The target is a NUDIX domain-containing protein from Bacillales, possibly just one domain of it: MREGIIRPLVICVFQQEDTILVAEGYDPLKEDYFYRPIGGGIEFGESSEEALIREMKEELDTSITDLAYLGTLENIFSFNGNIGHEIVRVYDASFTDNSFNKASTFEGIEDNGELFKVMRLPIQTFRSGELRLVPENLLKLFEVNDIARK

The starting binder is a nanobody: QVQLQESGGGLVQAGDSLRLSCAASGRDFRAYRIGWFRQAPGKEREFVAASSRIILYADSVKGRFTISRNNAKNTVYLQMNSLKPEDTAVYYCVAVDLVTGSLGDEDDPRTYWGQGTQVTVSS

Predicted starting complex, target first:
Amino acid sequence: MREGIIRPLVICVFQQEDTILVAEGYDPLKEDYFYRPIGGGIEFGESSEEALIREMKEELDTSITDLAYLGTLENIFSFNGNIGHEIVRVYDASFTDNSFNKASTFEGIEDNGELFKVMRLPIQTFRSGELRLVPENLLKLFEVNDIARK
Amino acid sequence: QVQLQESGGGLVQAGDSLRLSCAASGRDFRAYRIGWFRQAPGKEREFVAASSRIILYADSVKGRFTISRNNAKNTVYLQMNSLKPEDTAVYYCVAVDLVTGSLGDEDDPRTYWGQGTQVTVSS
């Protein structure tokens, strides 16, 4: 983490029935895994919807539809001994290419050459505490929006 | 227009491996998401895997099947490990334009389909 900045981010859960789409992360200091919906930074001059659309084209080479704003979270956390501070706009949406809606695993390479892996996991896995979903208050946002519904 | 030719199917025993190939004829191989569907006897077609810059897997095959592509040969491969009798099916190579197509929608008229190759896994 550099210089203690507050980052504006957008993420999207891509709900299918009782599942959501997440990337796996590992915190070497805490020695644990965490799971986070995909998305990215909001650039100067774009709305959070525009940022989400841009990130999906850049990362996944696909378009999205049926965007639904779910809320905004303030996320203050530690990772590998560093403090992060994010303002996170949260959406739901669907992919226009149904192979993305039918797949349980996405694999690719980011612009910086890093491999990423995304997986579709049941929301219950996070509600039970079996796996850790971040941001911390995301599950509460699902309850407020009845996200596990139609 | 693109044409797809599958190869590599056959009869194998449970636990064996098999590699399918899909050769694409035409320009702009990188402009397509190319993947595999399969259809078991008496069942509907089922999405298996797809490849472009992004690789996608259905839940039923994750961890056992690997899709890869060779852009120089305009060919997509499906490496199938730990085969089960349930994997018995005709495997179809499929392609859609990245901008306009939906690979996961087998009724999309913009989808190019290969002829299919039979994979039979005996117990």
């Amino acid at each position: 983490m550099r210089e203690g900045i507050i980052r504006p981010l957008v993420i999207c859960v891509f709900q299918q029935e009782d599942t959501i789409l997440v990337a796996e992360g590992y915190d070497p200091l805490k020695e644990d895994y965490f799971y986070r919906p995909i998305g990215g930074g909001i650039e100067f001059g774009e709305s959070s919807e525009e940022a989400l659309i841009r990130e999906m084209k850049e990362e996944l080479d696909t378009s999205i539809t049926d965007l639904a704003y779910l809320g905004t979270l303030e996320n203050i956390f530690s990772f590998n001994g560093n403090i992060g501070h994010e303002i996170v706009r949260v959406y739901d949406a669907s992919f226009t290419d149904n192979s993305f809606n039918k797949a349980s695993t996405f694999e690719g390479i980011e612009d910086n050459g890093e491999l990423f892996k995304v997986m579709r996991l049941p929301i219950q896995t996070f509600r039970s505490g079996e796996l850790r979903l971040v941001p911390e208050n995301l599950l509460k946002l699902f309850e407020v929006n009845d996200i596990a519904r139609k | 227009q693109v044409q797809l030719q599958e190869s590599g199917g056959g009869l194998v025993q449970a636990g064996d491996s098999l590699r399918l190939s899909c050769a694409a004829s035409g320009r702009d191989f990188r402009a397509y998401r190319i993947g595999w569907f399969r259809q078991a006897p008496g069942k509907e077609r089922e999405f298996v895997a797809a490849s472009s810059r992004i690789i996608l897997y259905a839940d039923s095959v994750k961890g056992r099947f690997t899709i890869s592509r060779n852009n120089a040969k305009n060919t997509v491969y499906l490496q199938m490990n730990s085969l089960k009798p349930e994997d018995t099916a005709v495997y179809y190579c499929v392609a859609v334009d990245l901008v306009t197509g939906s690979l996961g929608d087998e009724d999309d008229p913009r989808t190019y389909w290969g002829q299919g190759t039979q994979v039979t896994v005996s117990s």

The site combines an acidic stretch of the target (E58 to D61), a hydrophobic patch (L60, F100, F106, F116), and a segment running from D97 through a short helix into a strand (S104 to E107). The binder's CDR2 pairs with that strand and covers the patch, while CDR3 lies along target D97 to K102. Numbering is sequential along each chain, with no antibody scheme, and swaps are always in the binder. All structures and binding effects here, however plausible, are computed rather than measured.

## I54→V + V96→T + S102→D

Binder I54 rests against target L60 and F116, and V96 grazes target D97. Binder S102 touches D97 and hydrogen-bonds to the target's N98 backbone. This variant is predicted to bind more strongly than the start, and becomes the parent.

V54 keeps target L60 and trades F116 for F100, F106 and E107. D102 adds a hydrogen bond to the target's N98 side chain, which may offset sitting near the like-charged D97. No single swap can be given the credit.

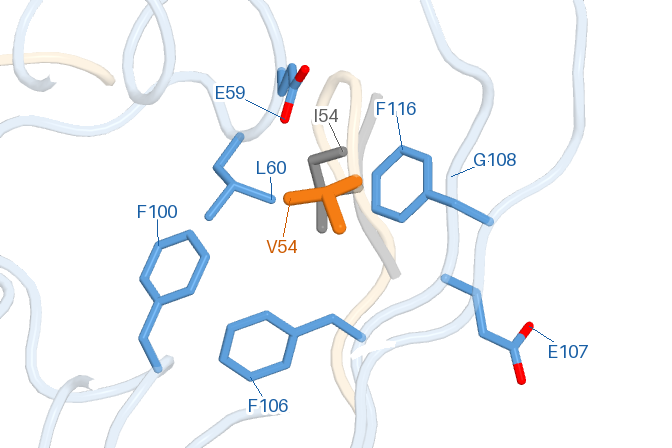
I54→V near target L60, F100, F106 and F116, with the old side chain gray, the new one orange and target residues blue. These views use one predicted model apiece and draw its polar contacts as dashes; the text goes by what most predictions agree on, which may be fewer bonds.

## G104→K

Binder G104 hydrogen-bonds through its backbone to target D97 and K102. The model says this swap greatly weakens the interface. No reliable bound arrangement emerges, perhaps because a long, positive side chain fits poorly so close to target K102.

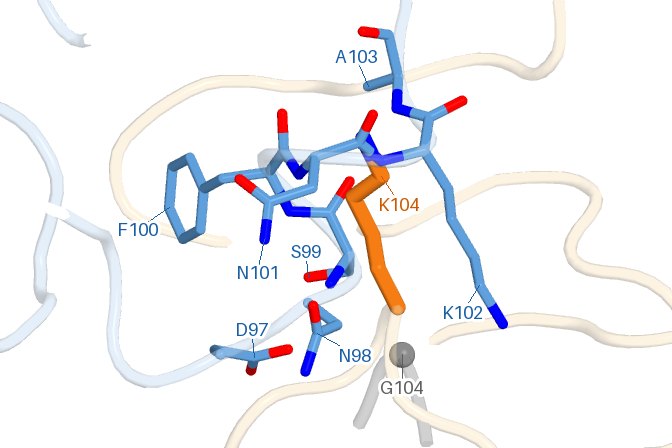
G104→K overlaid on the parent's pose, beside target D97 to A103.

## I55→M

Binder I55 pairs backbone to backbone with target E107. The predicted verdict is strongly stabilizing for binding, so M55 joins the parent.

M55 makes the same bond, so its own contacts don't explain the gain. Elsewhere, binder Y57 recovers a backbone bond to target T105 and contact with E107, both lost in the first variant, while a few other contacts lapse. Better strand pairing is one possible reason.

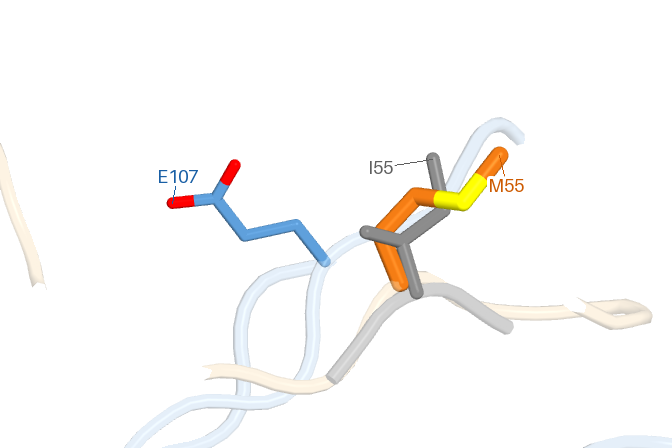
I55→M beside target E107.

## R53→K

Binder R53 hydrogen-bonds to the target's E58 backbone and lies against E59, L60 and D61. Here the call is that predicted binding is flat, and the parent keeps arginine.

K53 retains the E58 bond and the D61 contact. Another long, positive donor apparently serves this acidic stretch about equally well.

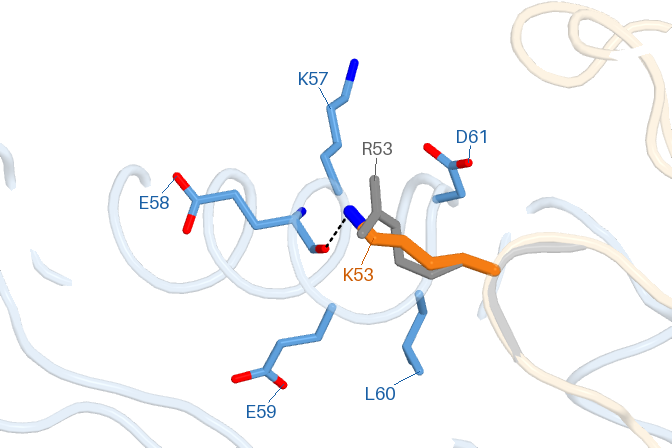
R53→K alongside target K57 to D61.

## L56→V + A58→F + L98→R

Binder L56 sits on target S99, F100 and F106. A58 lightly contacts target K102 to S104, and L98 skims target D61. This variant is expected to bind far more weakly than the parent.

The model finds no convincing complex. Valine may underfill the hydrophobic patch, or phenylalanine may crowd the strand, but the effects can't be separated.

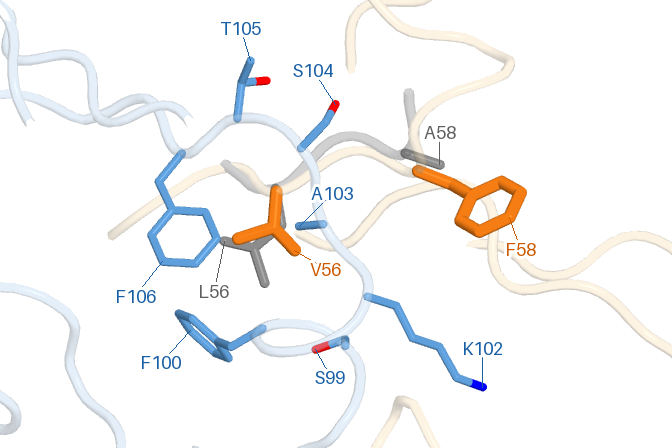
L56→V + A58→F with target S99, F100 and K102 to F106.

## R33→K + V54→P + G104→S

Binder R33 forms a salt bridge with target D97, bonds to the D61 backbone and touches F100. V54 now contacts target L60 and F116, and G104 bonds to target D97 and K102. The model says the combination sharply weakens the interface.

K33 holds only D97. Binder S104 lacks glycine's backbone bonds, and the salt bridge from binder E106 to target K102 disappears. P54 still covers the hydrophobic patch, so the lost polar contacts look the likelier cause.

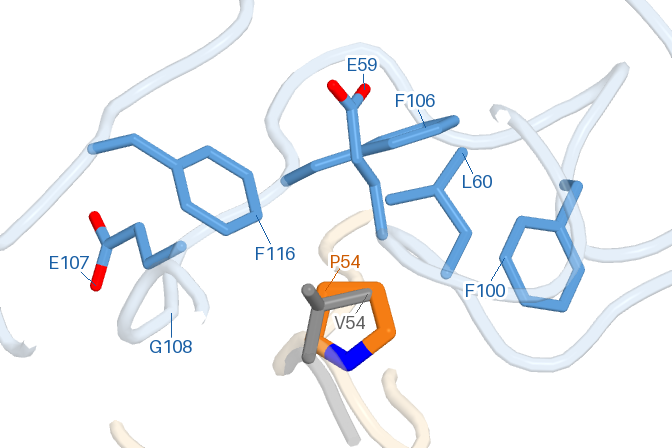
V54→P among target L60, F100, F106 and F116.

## E106→L

Binder E106 supplies the salt bridge to target K102. The computed verdict on this swap is strongly destabilizing for binding.

Leucine finds no lasting contact with the target. Since no other contact changes, the charge pair itself probably matters.

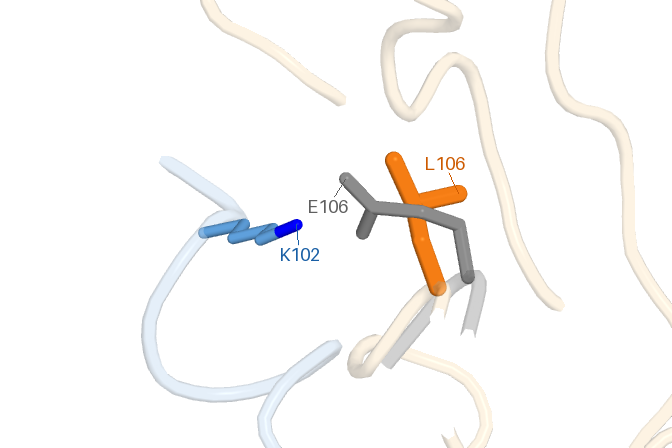
E106→L opposite target K102.

## R33→Y + V54→K + D102→L

Binder R33 engages target D61, D97 and F100; V54 meets target L60 and F116; and D102 bonds to target N98. The call is that predicted binding is far down.

No dependable binding mode remains. The swaps remove a salt bridge partner and a hydrogen-bonding side chain while putting charge into a greasy patch, and any of these could be responsible.

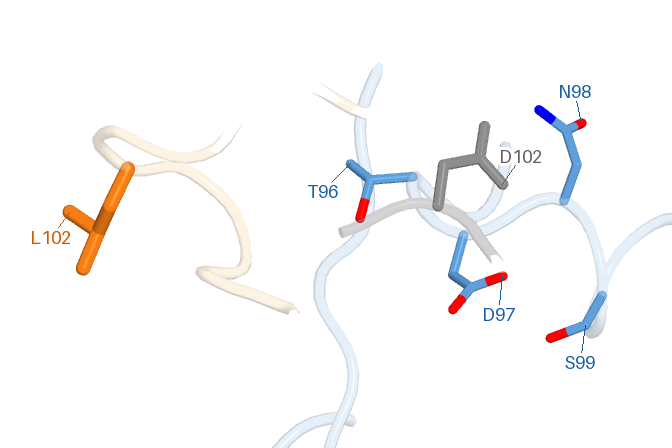
D102→L overlaid on the parent's pose, near target T96 to S99.

## G104→L

The parent's G104 holds target D97 and K102 using only its backbone. The leucine variant is predicted to be a much weaker binder.

L104 leans on target N98, S99 and K102, but the backbone bonds and binder E106's salt bridge are gone. The side chain seems to push the loop out of position, at a cost the new packing doesn't repay.

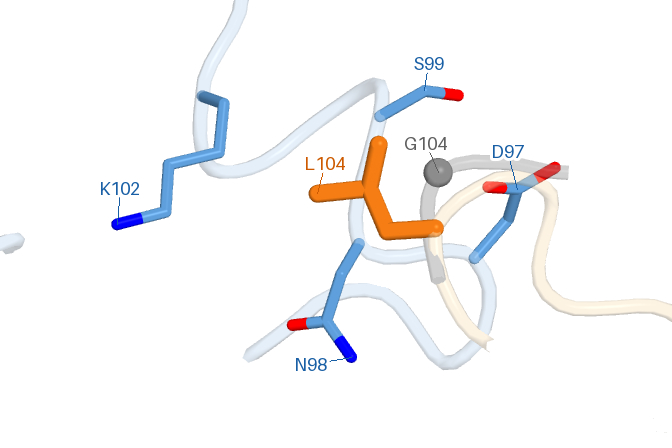
G104→L with target D97, N98, S99 and K102.

## G101→N

Binder G101 only brushes target D97. The model says asparagine here weakens the interface severely.

N101 is just as peripheral, yet binder G104 loses its backbone bonds and E106 its salt bridge. Glycine may allow a CDR3 shape that places those residues, so a position can matter while hardly touching the target.

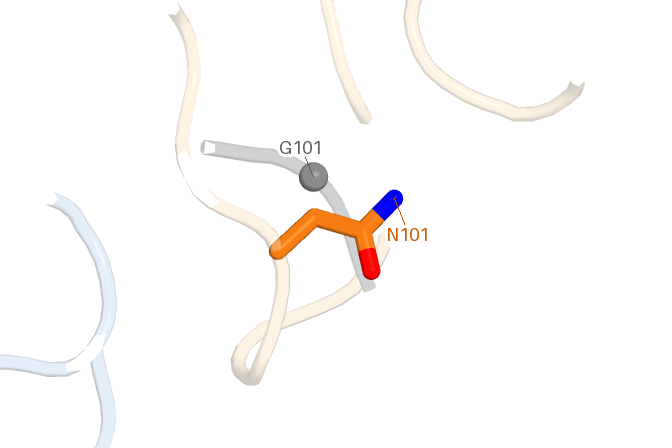
G101→N, with no target residue close enough to be drawn.

## R53→S + M55→S + L56→Y

Binder R53 lies along target E58 to D61, M55 pairs with target E107, and L56 covers target S99, F100 and F106. The predicted effect on binding is heavily destabilizing.

The nanobody docks differently, with S53 bonding to target E24 and Y35, while binder S55 and Y56 make no consistent contact. Changing so much of CDR2 probably undoes its hold on the original site.

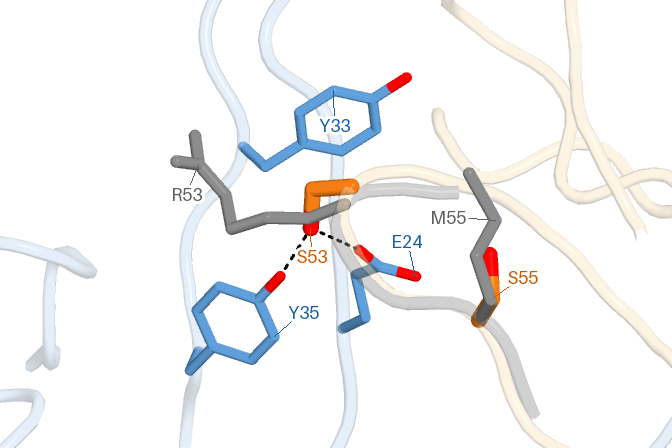
R53→S + M55→S near target E24, Y33 and Y35, with the parent overlaid on the new pose.

## G104→I

This swap puts a branched side chain where the binder's glycine bonds to target D97 and K102. The call: modelled binding is sharply down.

Like leucine, I104 touches target N98, S99 and K102 while forfeiting the backbone bonds and binder E106's salt bridge. Taken with the other swaps here, this suggests the loop needs glycine's small size or backbone freedom.

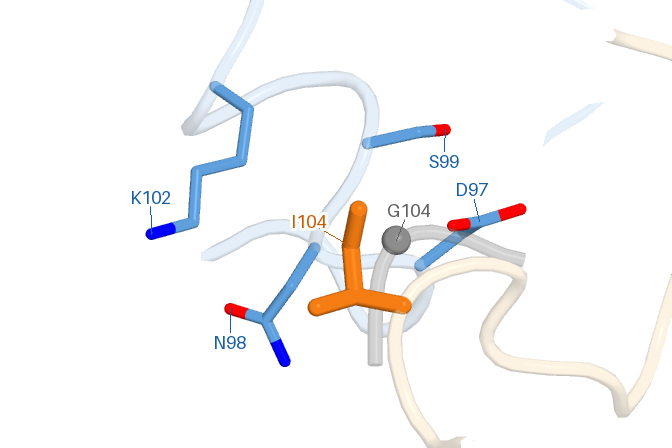
G104→I beside target D97, N98, S99 and K102.

## R53→P + V54→I + D59→Y

Binder R53 bonds to target E58, V54 touches target L60 and F116, and D59 makes a backbone bond to target S104. The variant is computed to bind far more weakly than the parent.

P53 keeps only a contact with target D61. I54 adds target F106, and Y59 preserves the S104 bond. Proline is the natural suspect, since it cannot donate a hydrogen bond, but it isn't tested alone.

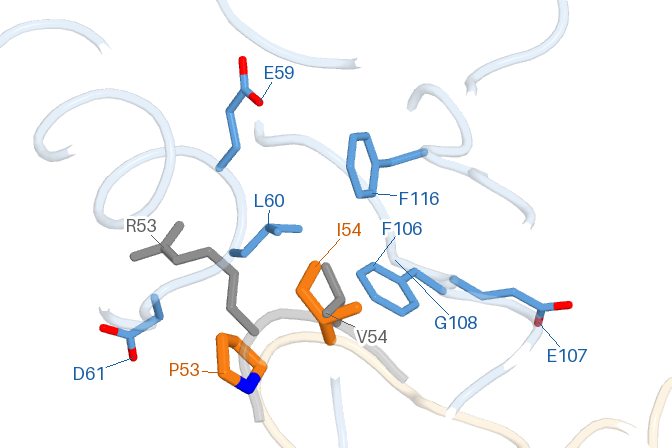
R53→P + V54→I near target L60, D61, F106 and F116.

## R53→H

Binder R53 reaches past target E59, L60 and D61 to the E58 backbone. The model says histidine weakens the interface.

H53 touches only D61. It is shorter and mostly neutral, and it misses the E58 bond that lysine keeps, which suggests reach and perhaps charge count here.

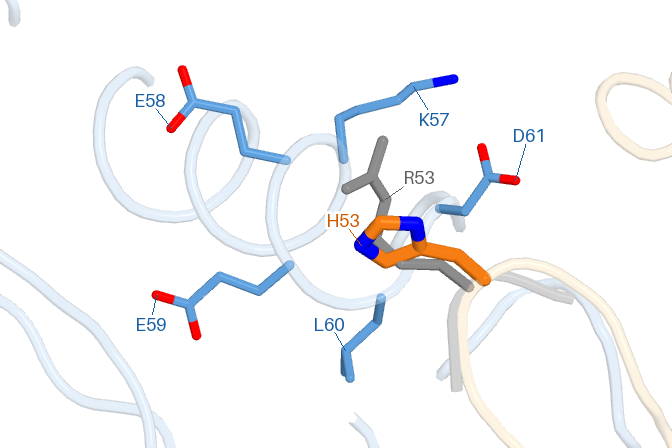
R53→H alongside target K57 to D61.

## L103→T

Binder L103 makes a backbone hydrogen bond to target D97. The modelled verdict is strongly destabilizing for binding.

T103 keeps that bond and adds another to D97, while binder R33 and R53 lose packing against target D97 and E59, respectively. These modest shifts don't readily explain so large a drop.

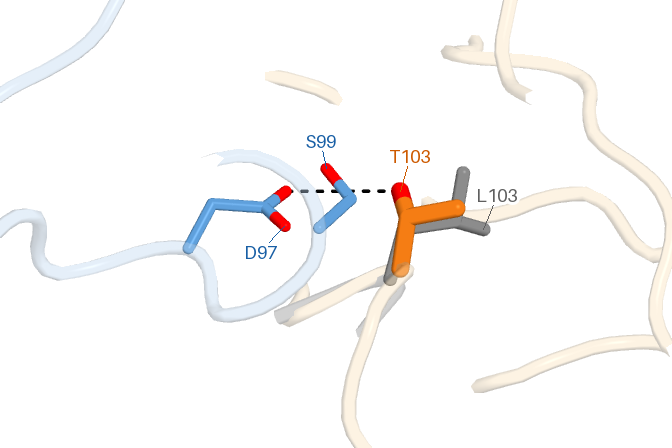
L103→T with target D97 and S99.

## Y57→D + D59→E + D102→P

Binder Y57 pairs with the target backbone at S104 and T105 and touches E107. D59 bonds to target S104, and D102 to target N98. The call is that expected binding falls steeply.

The model cannot place this variant with confidence. Aspartate might be repelled by target E107, and proline might distort CDR3, though neither is isolated.

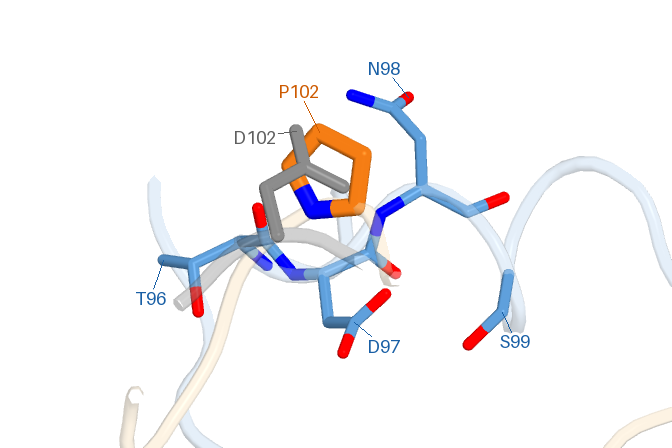
D102→P overlaid on the parent's pose, beside target T96 to S99.

## S52→N + M55→Y + L56→S

Binder S52 just reaches target L60, M55 pairs with target E107, and L56 rests on target S99, F100 and F106. This variant is a far weaker binder in the prediction.

No trustworthy pose results. A small polar serine plausibly leaves the target's phenylalanines uncovered, but position 56 is never changed on its own.

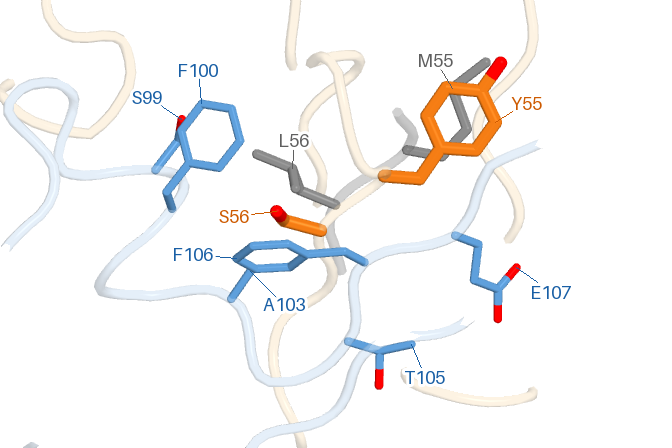
M55→Y + L56→S overlaid on the parent's pose, near target F100, F106 and E107.

## V99→E

Binder V99 has no persistent contact with the target. The model says glutamate strengthens the interface, and the swap is kept.

E99 forms a salt bridge with target K57. The gain probably comes from adding a charge pair at the edge of the site while the existing contacts stay in place.

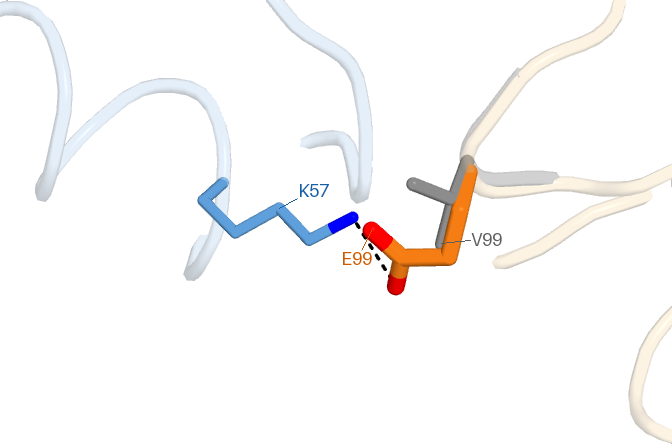
V99→E opposite target K57.

## The resulting design

The best design carries I54→V + I55→M + V96→T + V99→E + S102→D: QVQLQESGGGLVQAGDSLRLSCAASGRDFRAYRIGWFRQAPGKEREFVAASSRVMLYADSVKGRFTISRNNAKNTVYLQMNSLKPEDTAVYYCVATDLETGDLGDEDDPRTYWGQGTQVTVSS

Its interface is modelled with confidence, and it is predicted to bind far better than the start.

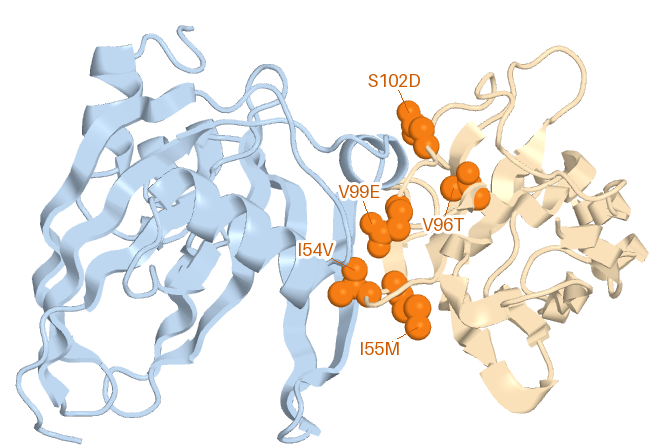
The whole final complex, with the target pale blue, the binder pale orange and side chains that differ from the start as orange spheres.

The predictions favor a CDR2 that pairs with the target strand through the backbones of binder positions 55, 57 and 59, with methionine preferred to isoleucine at 55. Nonpolar side chains at 54 and 56 cover the hydrophobic patch, and 53 does best with a long, positive donor, arginine or lysine, that reaches the target's E58 backbone.

Around that core, they favor complementary charges: binder E106 against target K102, binder E99 against target K57, and probably binder R33 against target D97, although R33 is only changed in combination. In CDR3 they favor glycine at 101 and 104, leucine over threonine at 103, and, less certainly, a side chain at 102 that can hydrogen-bond to target N98.

For predicted binding, the things to avoid are adding side chains at those glycines, removing the charge at 106, cutting the reach of 53 and, more tentatively, putting polar residues at 54 or 56. Extra packing does not appear to make up for losing the hydrogen bonds and salt bridges that hold the loops against this target.